# Mutating a nanobody against a Bacillaceae thioredoxin

The target was a thiol-disulfide isomerase/thioredoxin from Bacillaceae, possibly a single domain of the protein.

Target sequence: MELKKVTLEEAKEGIEQKRLYFLYLYGTNCSVCHALLPQVEDVLKDFPQITREKLNVHEIPEAAGAFSVFTIPVLLLYVNGKESIREARFVNIESFRSSLNRIVTLLD

Starting nanobody: QLQLVESGGGLVQAGGSLRLSCTASGSIYSGGWFRQGPGKEREFVAYIFGDDPGAYYADSVKGRFTISRDNAKNTLYLQMNSLKSEDTAVYYCAAVSPNSKGEIVWGKGTRVTVSS

Predicted structure:
């Protein structure tokens, strides 16, 4: 379950249109982002109902303002267009999994 | 928490130059500049990620503006050359400290007016 790379406009559209929308904010030169991505992908395998995309803020610097991102990686989950999870920089993957479980359970 | 103070704004003629400074109360991990023009939303201008030696710019300022930093003085700079009337805005410094989880701190802004 790989993440699709998107533009800023596509990310905004996904936030607006999808009930559960995950966005991974990363950068080309970010070794931590590269190392974390497979772990994020593994967690998301258990949540097929979540649309998952990624956006390279080094390629699209305007995204920093749009998503309030000055550090990377950042993991965002939107529920019905509202930001519900924000994990940034010192990401604990087990905490991220727990947060996804709570939200998905509440929506069932 | 981290506090940011911008300075260097003012009135300048089109084609001119101006240098903005942003002094932080502590170390800056990542930081940059945003601006808000009359009747417009706040927009990205330039920034430096803490994990990347490069700087990033909005297309509208590439080649004219240069962001730099002095870590010993906890200061960000924005050198603005070849100024245009559309560069008129309040310029805001924004930064993240080394120990935060990505929480952005904003300065109060410094006004730049470019007259034709």
């Amino acid at each position: 379950m790989e993440l699709k790379k998107v533009t800023l406009e596509e990310a905004k559209e996904g936030i607006e249109q999808k009930r559960l929308y995950f966005l991974y904010l990363y950068g080309t030169n970010c070794s931590v982002c590269h190392a974390l991505l497979p772990q994020v992908e593994d967690v998301l395998k258990d949540f097929p109902q979540i649309t998952r995309e990624k956006l390279n803020v080094h390629e699209i610097p305007e995204a920093a303002g749009a998503f309030s991102v000055f550090t990377i990686p950042v993991l965002l989950l939107y529920v019905n267009g509202k930001e519900s999870i924000r994990e940034a920089r010192f990401v604990n993957i087990e905490s991220f999994r727990s947060s996804l479980n709570r939200i998905v359970t509440l929506l069932d | 928490q981290l506090q940011l103070v911008e300075s260097g704004g003012g009135l300048v003629q089109a084609g001119g130059s101006l240098r903005l400074s942003c002094t932080a109360s502590g170390s800056i991990y990542s930081g940059g500049w945003f601006r808000q023009g009359p009747g417009k939303e706040r927009e990205f201008v330039a920034y430096i990620f803490g994990d990347d030696p490069g700087a990033y710019y909005a297309d509208s300022v590439k080649g004219r503006f240069t962001i730099s930093r002095d870590n010993a003085k906890n200061t960000l700079y924005l050198q603005m050359n070849s100024l245009k009337s559309e560069d008129t805005a309040v310029y805001y410094c924004a930064a993240v400290s080394p120990n935060s989880k990505g929480e952005i701190v904003w300065g109060k802004g410094t006004r730049v007016t470019v007259s034709s």

The site took in the target's Val57 and His58, a helix bearing Pro61 and Glu62, the loop from Ser68 to Ile72, and the stretch from Arg86 to Phe90. Numbering is sequential along each chain, with no antibody scheme. Every structure and every verdict on binding came from computation, and none was measured.

## Trial 1: Y56R

Y56R left predicted binding about the same. The binder's tyrosine had hydrogen-bonded to target His58 and packed against His58 and Pro61. Arginine bonded to the His58 backbone and still touched Pro61, apparently an even trade. The starting nanobody remained the working design.

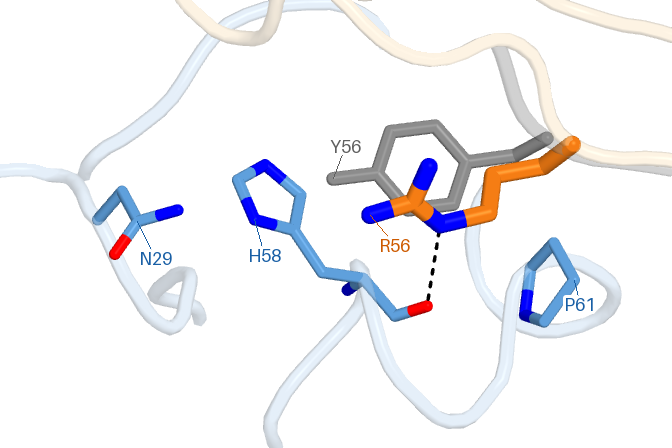
Y56R, with the old side chain gray, the new one orange, and target Asn29, His58 and Pro61 blue. Only one of the repeated predictions is pictured each time, with dashes for its possible hydrogen bonds; some don't hold up in repeat predictions, and the text doesn't count them.

## Trial 2: G102N

G102N was predicted to improve binding and entered the working design. Glycine had only grazed target Thr71. Asparagine hydrogen-bonded to the target backbone at Ser68, Phe70 and Thr71 and to the Thr71 side chain, and rested against Ala88. An amide both donates and accepts hydrogen bonds, which probably suited this loop's exposed backbone.

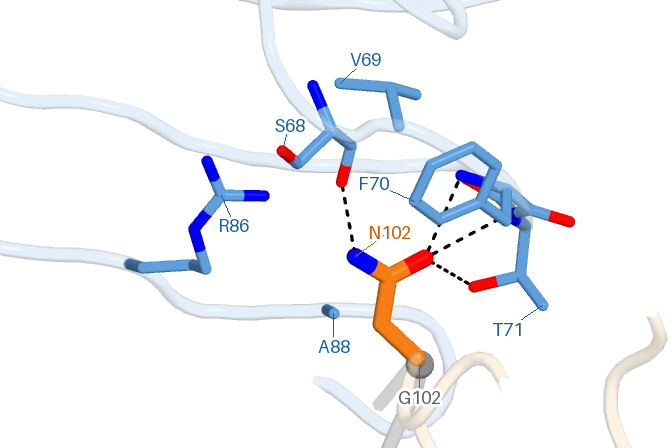
G102N beside target Ser68, Phe70, Thr71 and Ala88.

## Trial 3: Y29F/S100R/K101R

Y29F/S100R/K101R came out far behind in the prediction. The original residues had packed against target Thr71, Arg89 and Phe90 and supplied backbone hydrogen bonds. The variant could not be placed reliably, so its contacts offered no explanation.

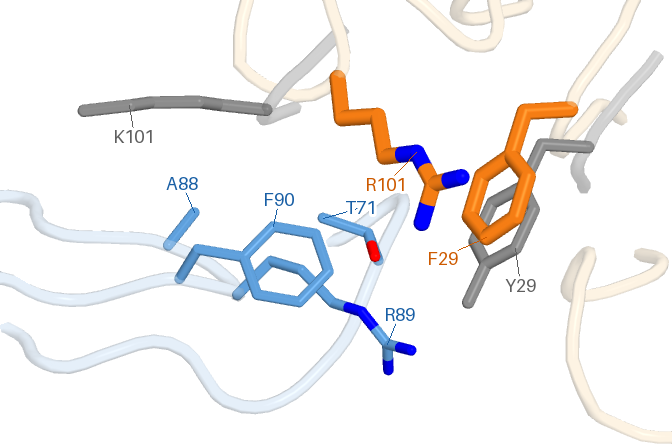
K101R and Y29F near target Thr71, Ala88, Arg89 and Phe90.

## Trial 4: Y29L/P98L/N99R

Y29L/P98L/N99R was computed to be strongly unfavorable. Binder Tyr29 had leaned on target Thr71 and Arg89, and the binder's Pro98 backbone had bonded to that arginine. No trustworthy pose emerged, leaving the cause unresolved.

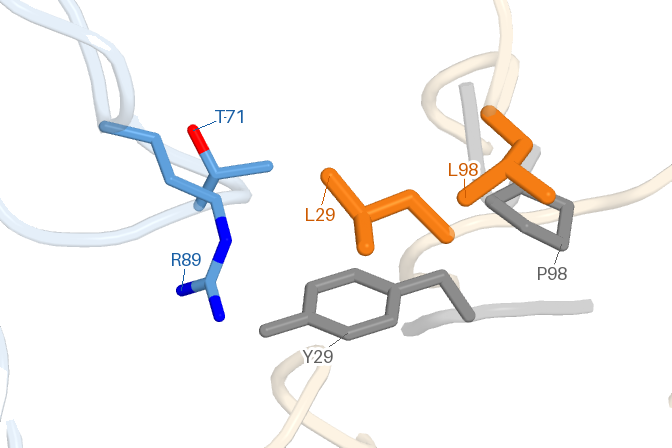
Y29L and P98L near target Thr71 and Arg89.

## Trial 5: S97P/I104A

With S97P/I104A, the nanobody was predicted to bind better, and both mutations were kept. Proline gave up serine's backbone hydrogen bond to target Arg89. Alanine retained isoleucine's contact with target Phe70, which binder Asn102 and Trp106 now also reached. The smaller side chain may have made room, or proline may have stiffened the loop; neither was tested alone.

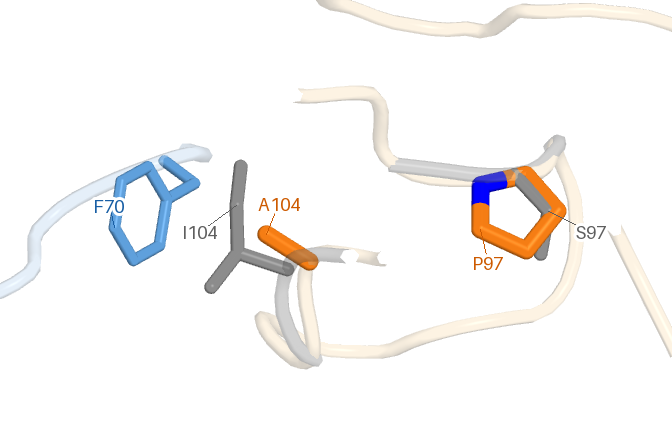
I104A and S97P with target Phe70.

## Trial 6: K101W

K101W was predicted to impair binding severely. Binder Lys101 had made a backbone hydrogen bond to target Thr71 and packed against Ala88, whereas tryptophan only skimmed that surface. Its bulky ring probably kept the binder's backbone from settling into place.

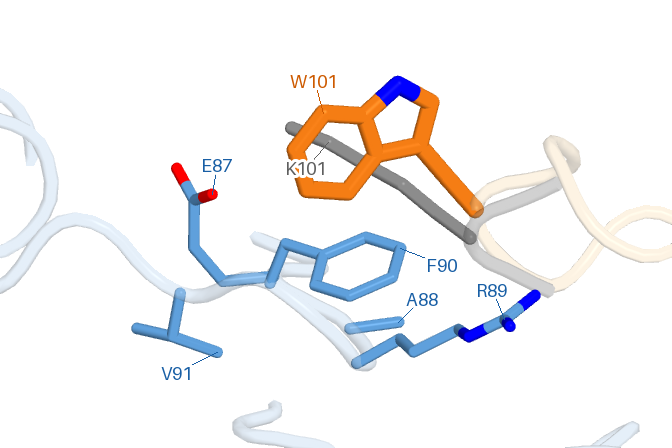
K101W beside target Ala88, Arg89 and Phe90.

## Trial 7: F49Y/S100A/K101R

F49Y/S100A/K101R came out ahead in the prediction and was carried forward. Binder Tyr49 kept phenylalanine's contacts with target Val57 and His58 and added Phe70, Thr71 and Ile72. Alanine preserved the backbone bond to target Arg89, while arginine added packing and a hydrogen bond at target Phe90. The broader coverage may have helped, though no single mutation could be credited.

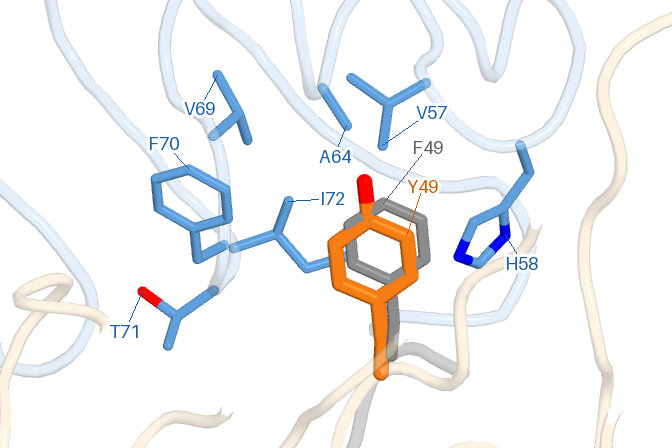
F49Y among target Val57, His58, Phe70, Thr71 and Ile72.

## Trial 8: Y49L/A100Y

The Y49L/A100Y variant was predicted to bind much worse. Of the target residues that binder Tyr49 had covered, leucine reached only Ile72. Binder position 100 kept its backbone bond to target Arg89, making the lost aromatic ring the likelier cause.

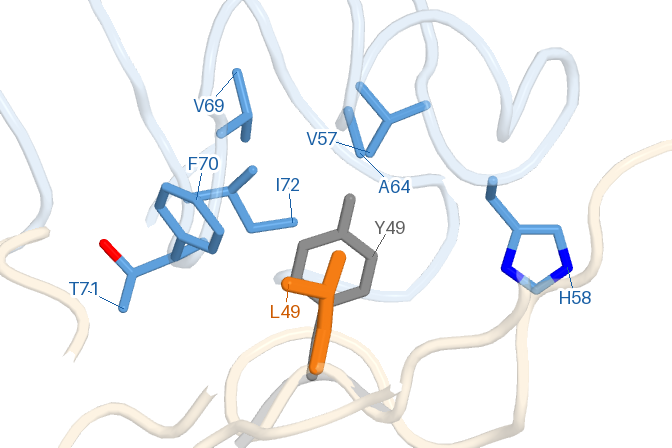
Y49L among target Val57, His58, Phe70 and Ile72.

## Trial 9: R101W/N102W

R101W/N102W was computed to be highly unfavorable. The tryptophans packed against target Arg86, Ala88 and Phe90, but all hydrogen bonds from these two binder positions vanished. Hydrophobic bulk seemed a poor substitute for polar pairing with the target's loop.

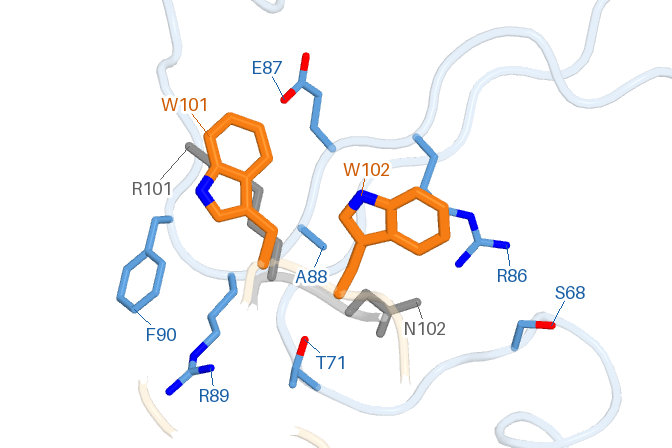
N102W and R101W near target Thr71, Arg86, Ala88 and Phe90.

## Trial 10: N102Q/A104V

The prediction put N102Q/A104V far behind the working design. Valine still touched target Phe70, but glutamine bonded to the target's Arg86 backbone instead of Ser68, Phe70 and Thr71. One extra methylene probably carried the amide past its former partners.

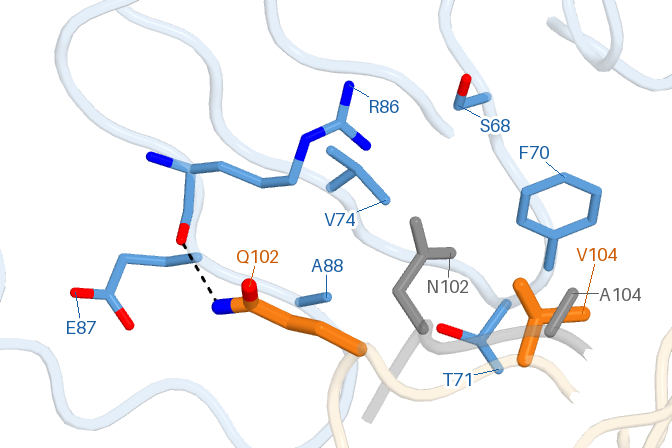
N102Q and A104V near target Ser68, Phe70, Thr71 and Arg86.

## Trial 11: Y49L/V96L/A104L

Y49L/V96L/A104L was predicted to impair binding greatly. Binder Leu49 lost target Val57 and His58, and binder Leu96 lost target Phe70, although the leucine at 104 still touched that ring. Shape appeared to matter beyond hydrophobicity alone.

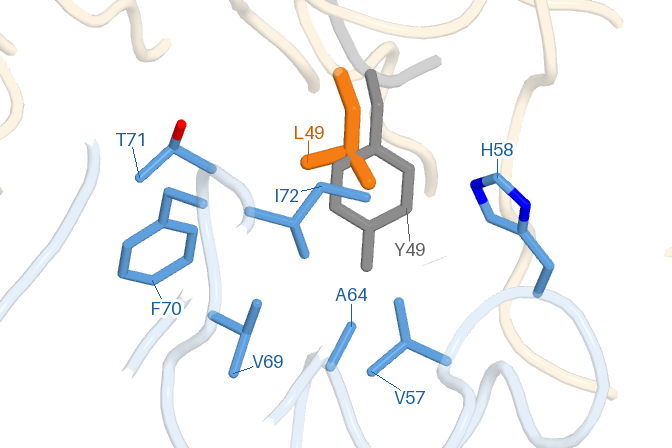
Y49L with target Val57, His58, Phe70, Thr71 and Ile72.

## Trial 12: Y29F/Y49P/R101N

With Y29F/Y49P/R101N, predicted binding was far worse. Phenylalanine preserved the packing of binder Tyr29, but proline scarcely reached target His58, and asparagine kept only the backbone bond to target Thr71. Binder Asp52 also lost its hydrogen bond to target His58, so several losses may have added up.

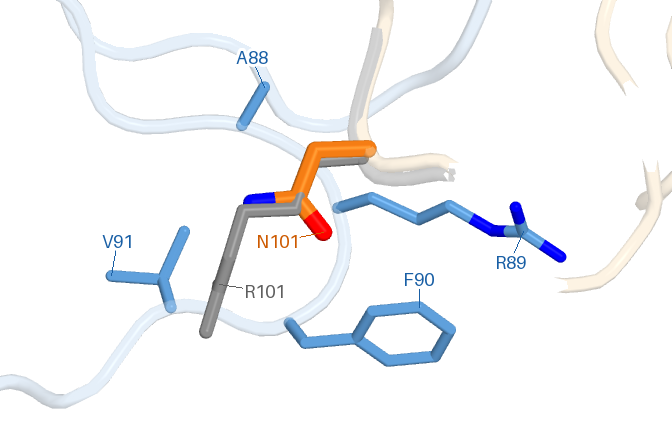
R101N beside target Ala88, Arg89 and Phe90.

## Trial 13: Y56Q/R101S

Y56Q/R101S was computed to be unfavorable. Glutamine touched target His58 but lacked tyrosine's hydrogen bond to it and its packing against Pro61. Serine held on to target Thr71 and Ala88 but lost Phe90. Either smaller side chain could have contributed.

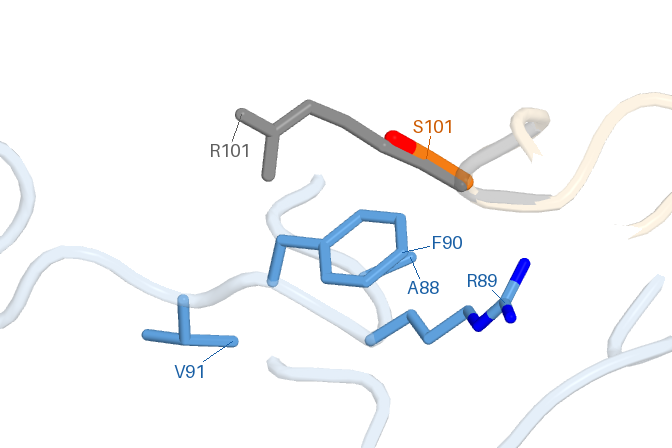
R101S beside target Ala88, Arg89 and Phe90.

## Trial 14: Y49F/D51S/R101K

Y49F/D51S/R101K was predicted to improve binding and gave the new working design. Phenylalanine lay against target Val57, His58 and Ala64, and lysine gave up target Phe90. Serine touched target Cys30, where aspartate had lacked a steady partner, and binder Asp52 and Tyr56 gained contact with target Asn29. Since the other two mutations restored earlier residues, D51S was a plausible contributor, though it was not isolated.

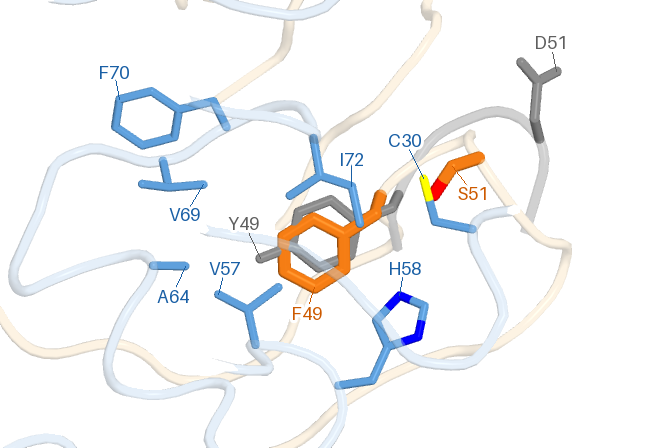
Y49F and D51S near target Cys30, Val57, His58 and Ala64.

## Trial 15: Y29R/Y56R

Y29R/Y56R fell far behind in the prediction. The nanobody adopted a different pose, with its Arg56 bonded to target Gln39 and its Arg29 just brushing target Phe90. Because Y56R alone had been neutral in an earlier background, suspicion fell on the loss of binder Tyr29 from target Thr71 and Arg89.

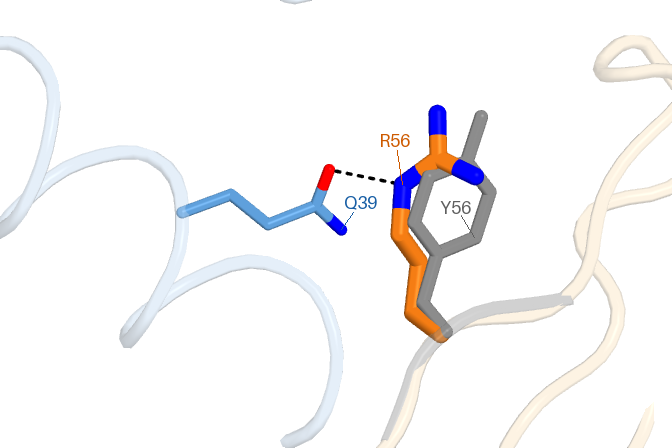
Y56R near target Gln39, with the old binder superimposed on the new pose.

## Trial 16: Y29R/F49R/P98Q

Y29R/F49R/P98Q was computed to be very unfavorable. Charged side chains replaced the rings that had covered target Thr71 and Arg89 on one side and Val57, His58 and Ala64 on the other. Without a dependable pose, the new contacts could not be judged.

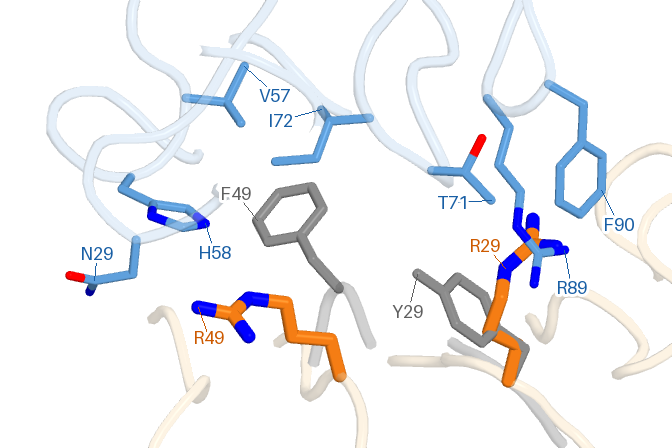
F49R and Y29R overlaid on the earlier design's pose, near target Val57, His58, Thr71 and Arg89.

## Trial 17: S51P/V96I

The S51P/V96I variant was predicted to bind much worse. Proline lost serine's contact with target Cys30, while isoleucine, like valine, touched target Phe70 and Thr71. Binder Ser30 also lost its hydrogen bond to the target's Phe70 backbone, suggesting a disturbance beyond the mutated positions.

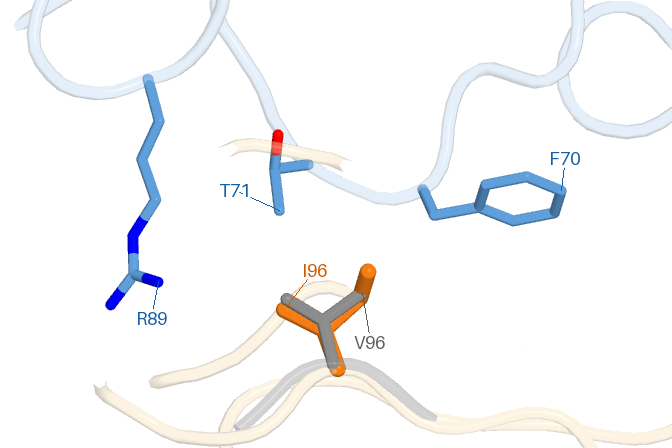
V96I beside target Phe70, Thr71 and Arg89.

## Trial 18: Y56H/N102T

Y56H/N102T was predicted to impair binding sharply. Histidine kept the contacts with target His58 and Pro61 but lost Asn29. Threonine made none of asparagine's hydrogen bonds to the target's loop, probably the larger cost. A new salt bridge from binder Lys101 to target Glu87 did not compensate.

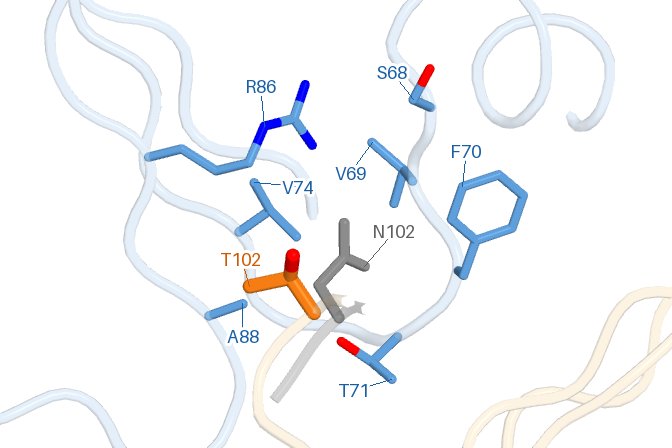
N102T among target Ser68, Phe70, Thr71, Arg86 and Ala88.

## Trial 19: S51D/P97S/K101R

S51D/P97S/K101R came out behind in the prediction. The three residues added contacts with target Ile72, Arg89 and Phe90, respectively. However, binder Asp52, Tyr56 and Asp59 lost hydrogen bonds to target His58, Asn29 and Glu62, which may have outweighed the local gains.

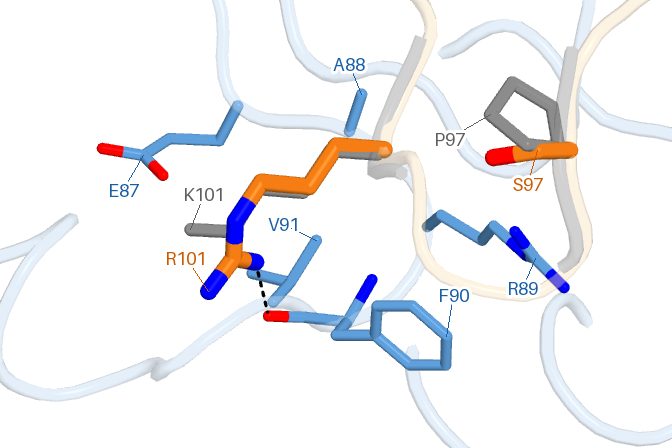
K101R and P97S near target Ala88, Arg89 and Phe90.

## The resulting design: D51S/S97P/S100A/G102N/I104A

The working design from trial 14 was the best overall. It was predicted to bind far better than the starting nanobody, and its interface was modelled with confidence.

Final sequence: QLQLVESGGGLVQAGGSLRLSCTASGSIYSGGWFRQGPGKEREFVAYIFGSDPGAYYADSVKGRFTISRDNAKNTLYLQMNSLKSEDTAVYYCAAVPPNAKNEAVWGKGTRVTVSS

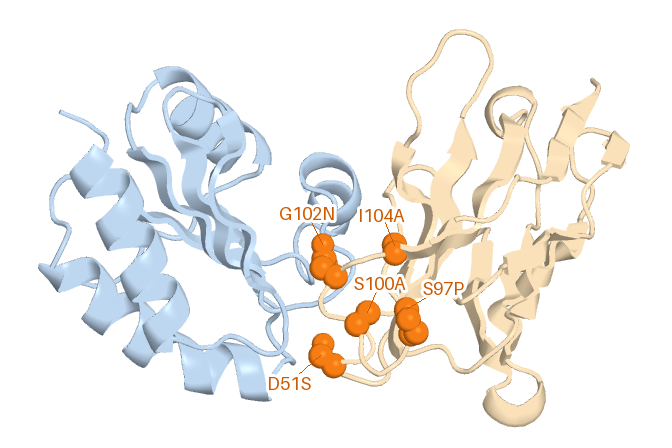
The final complex, with the target pale blue, the binder pale orange, and side chains that differ from the start as orange spheres.

## What this target wants from a binder

The predictions most clearly favored asparagine at binder position 102, where a short amide matched the target's backbone at Ser68, Phe70 and Thr71. Around target Phe70, they favored hydrophobic packing from binder Phe34, Tyr47, Val96 and Trp106, with a small alanine at 104.

The best-ranked binders had an aromatic ring at 49 against target Val57 and His58, and tyrosine at 29 against target Thr71 and Arg89. Binder Tyr56 covered target His58 and Pro61, although arginine was tolerated there in the starting design. Lysine or arginine suited binder position 101, while Ser51, Pro97 and Ala100 were supported only in combinations.

The predictions argued against tryptophan at binder position 101. They also disfavored every variant that replaced the binder's Asn102 or Tyr29, or removed the aromatic ring at 49, though those mutations always came with others.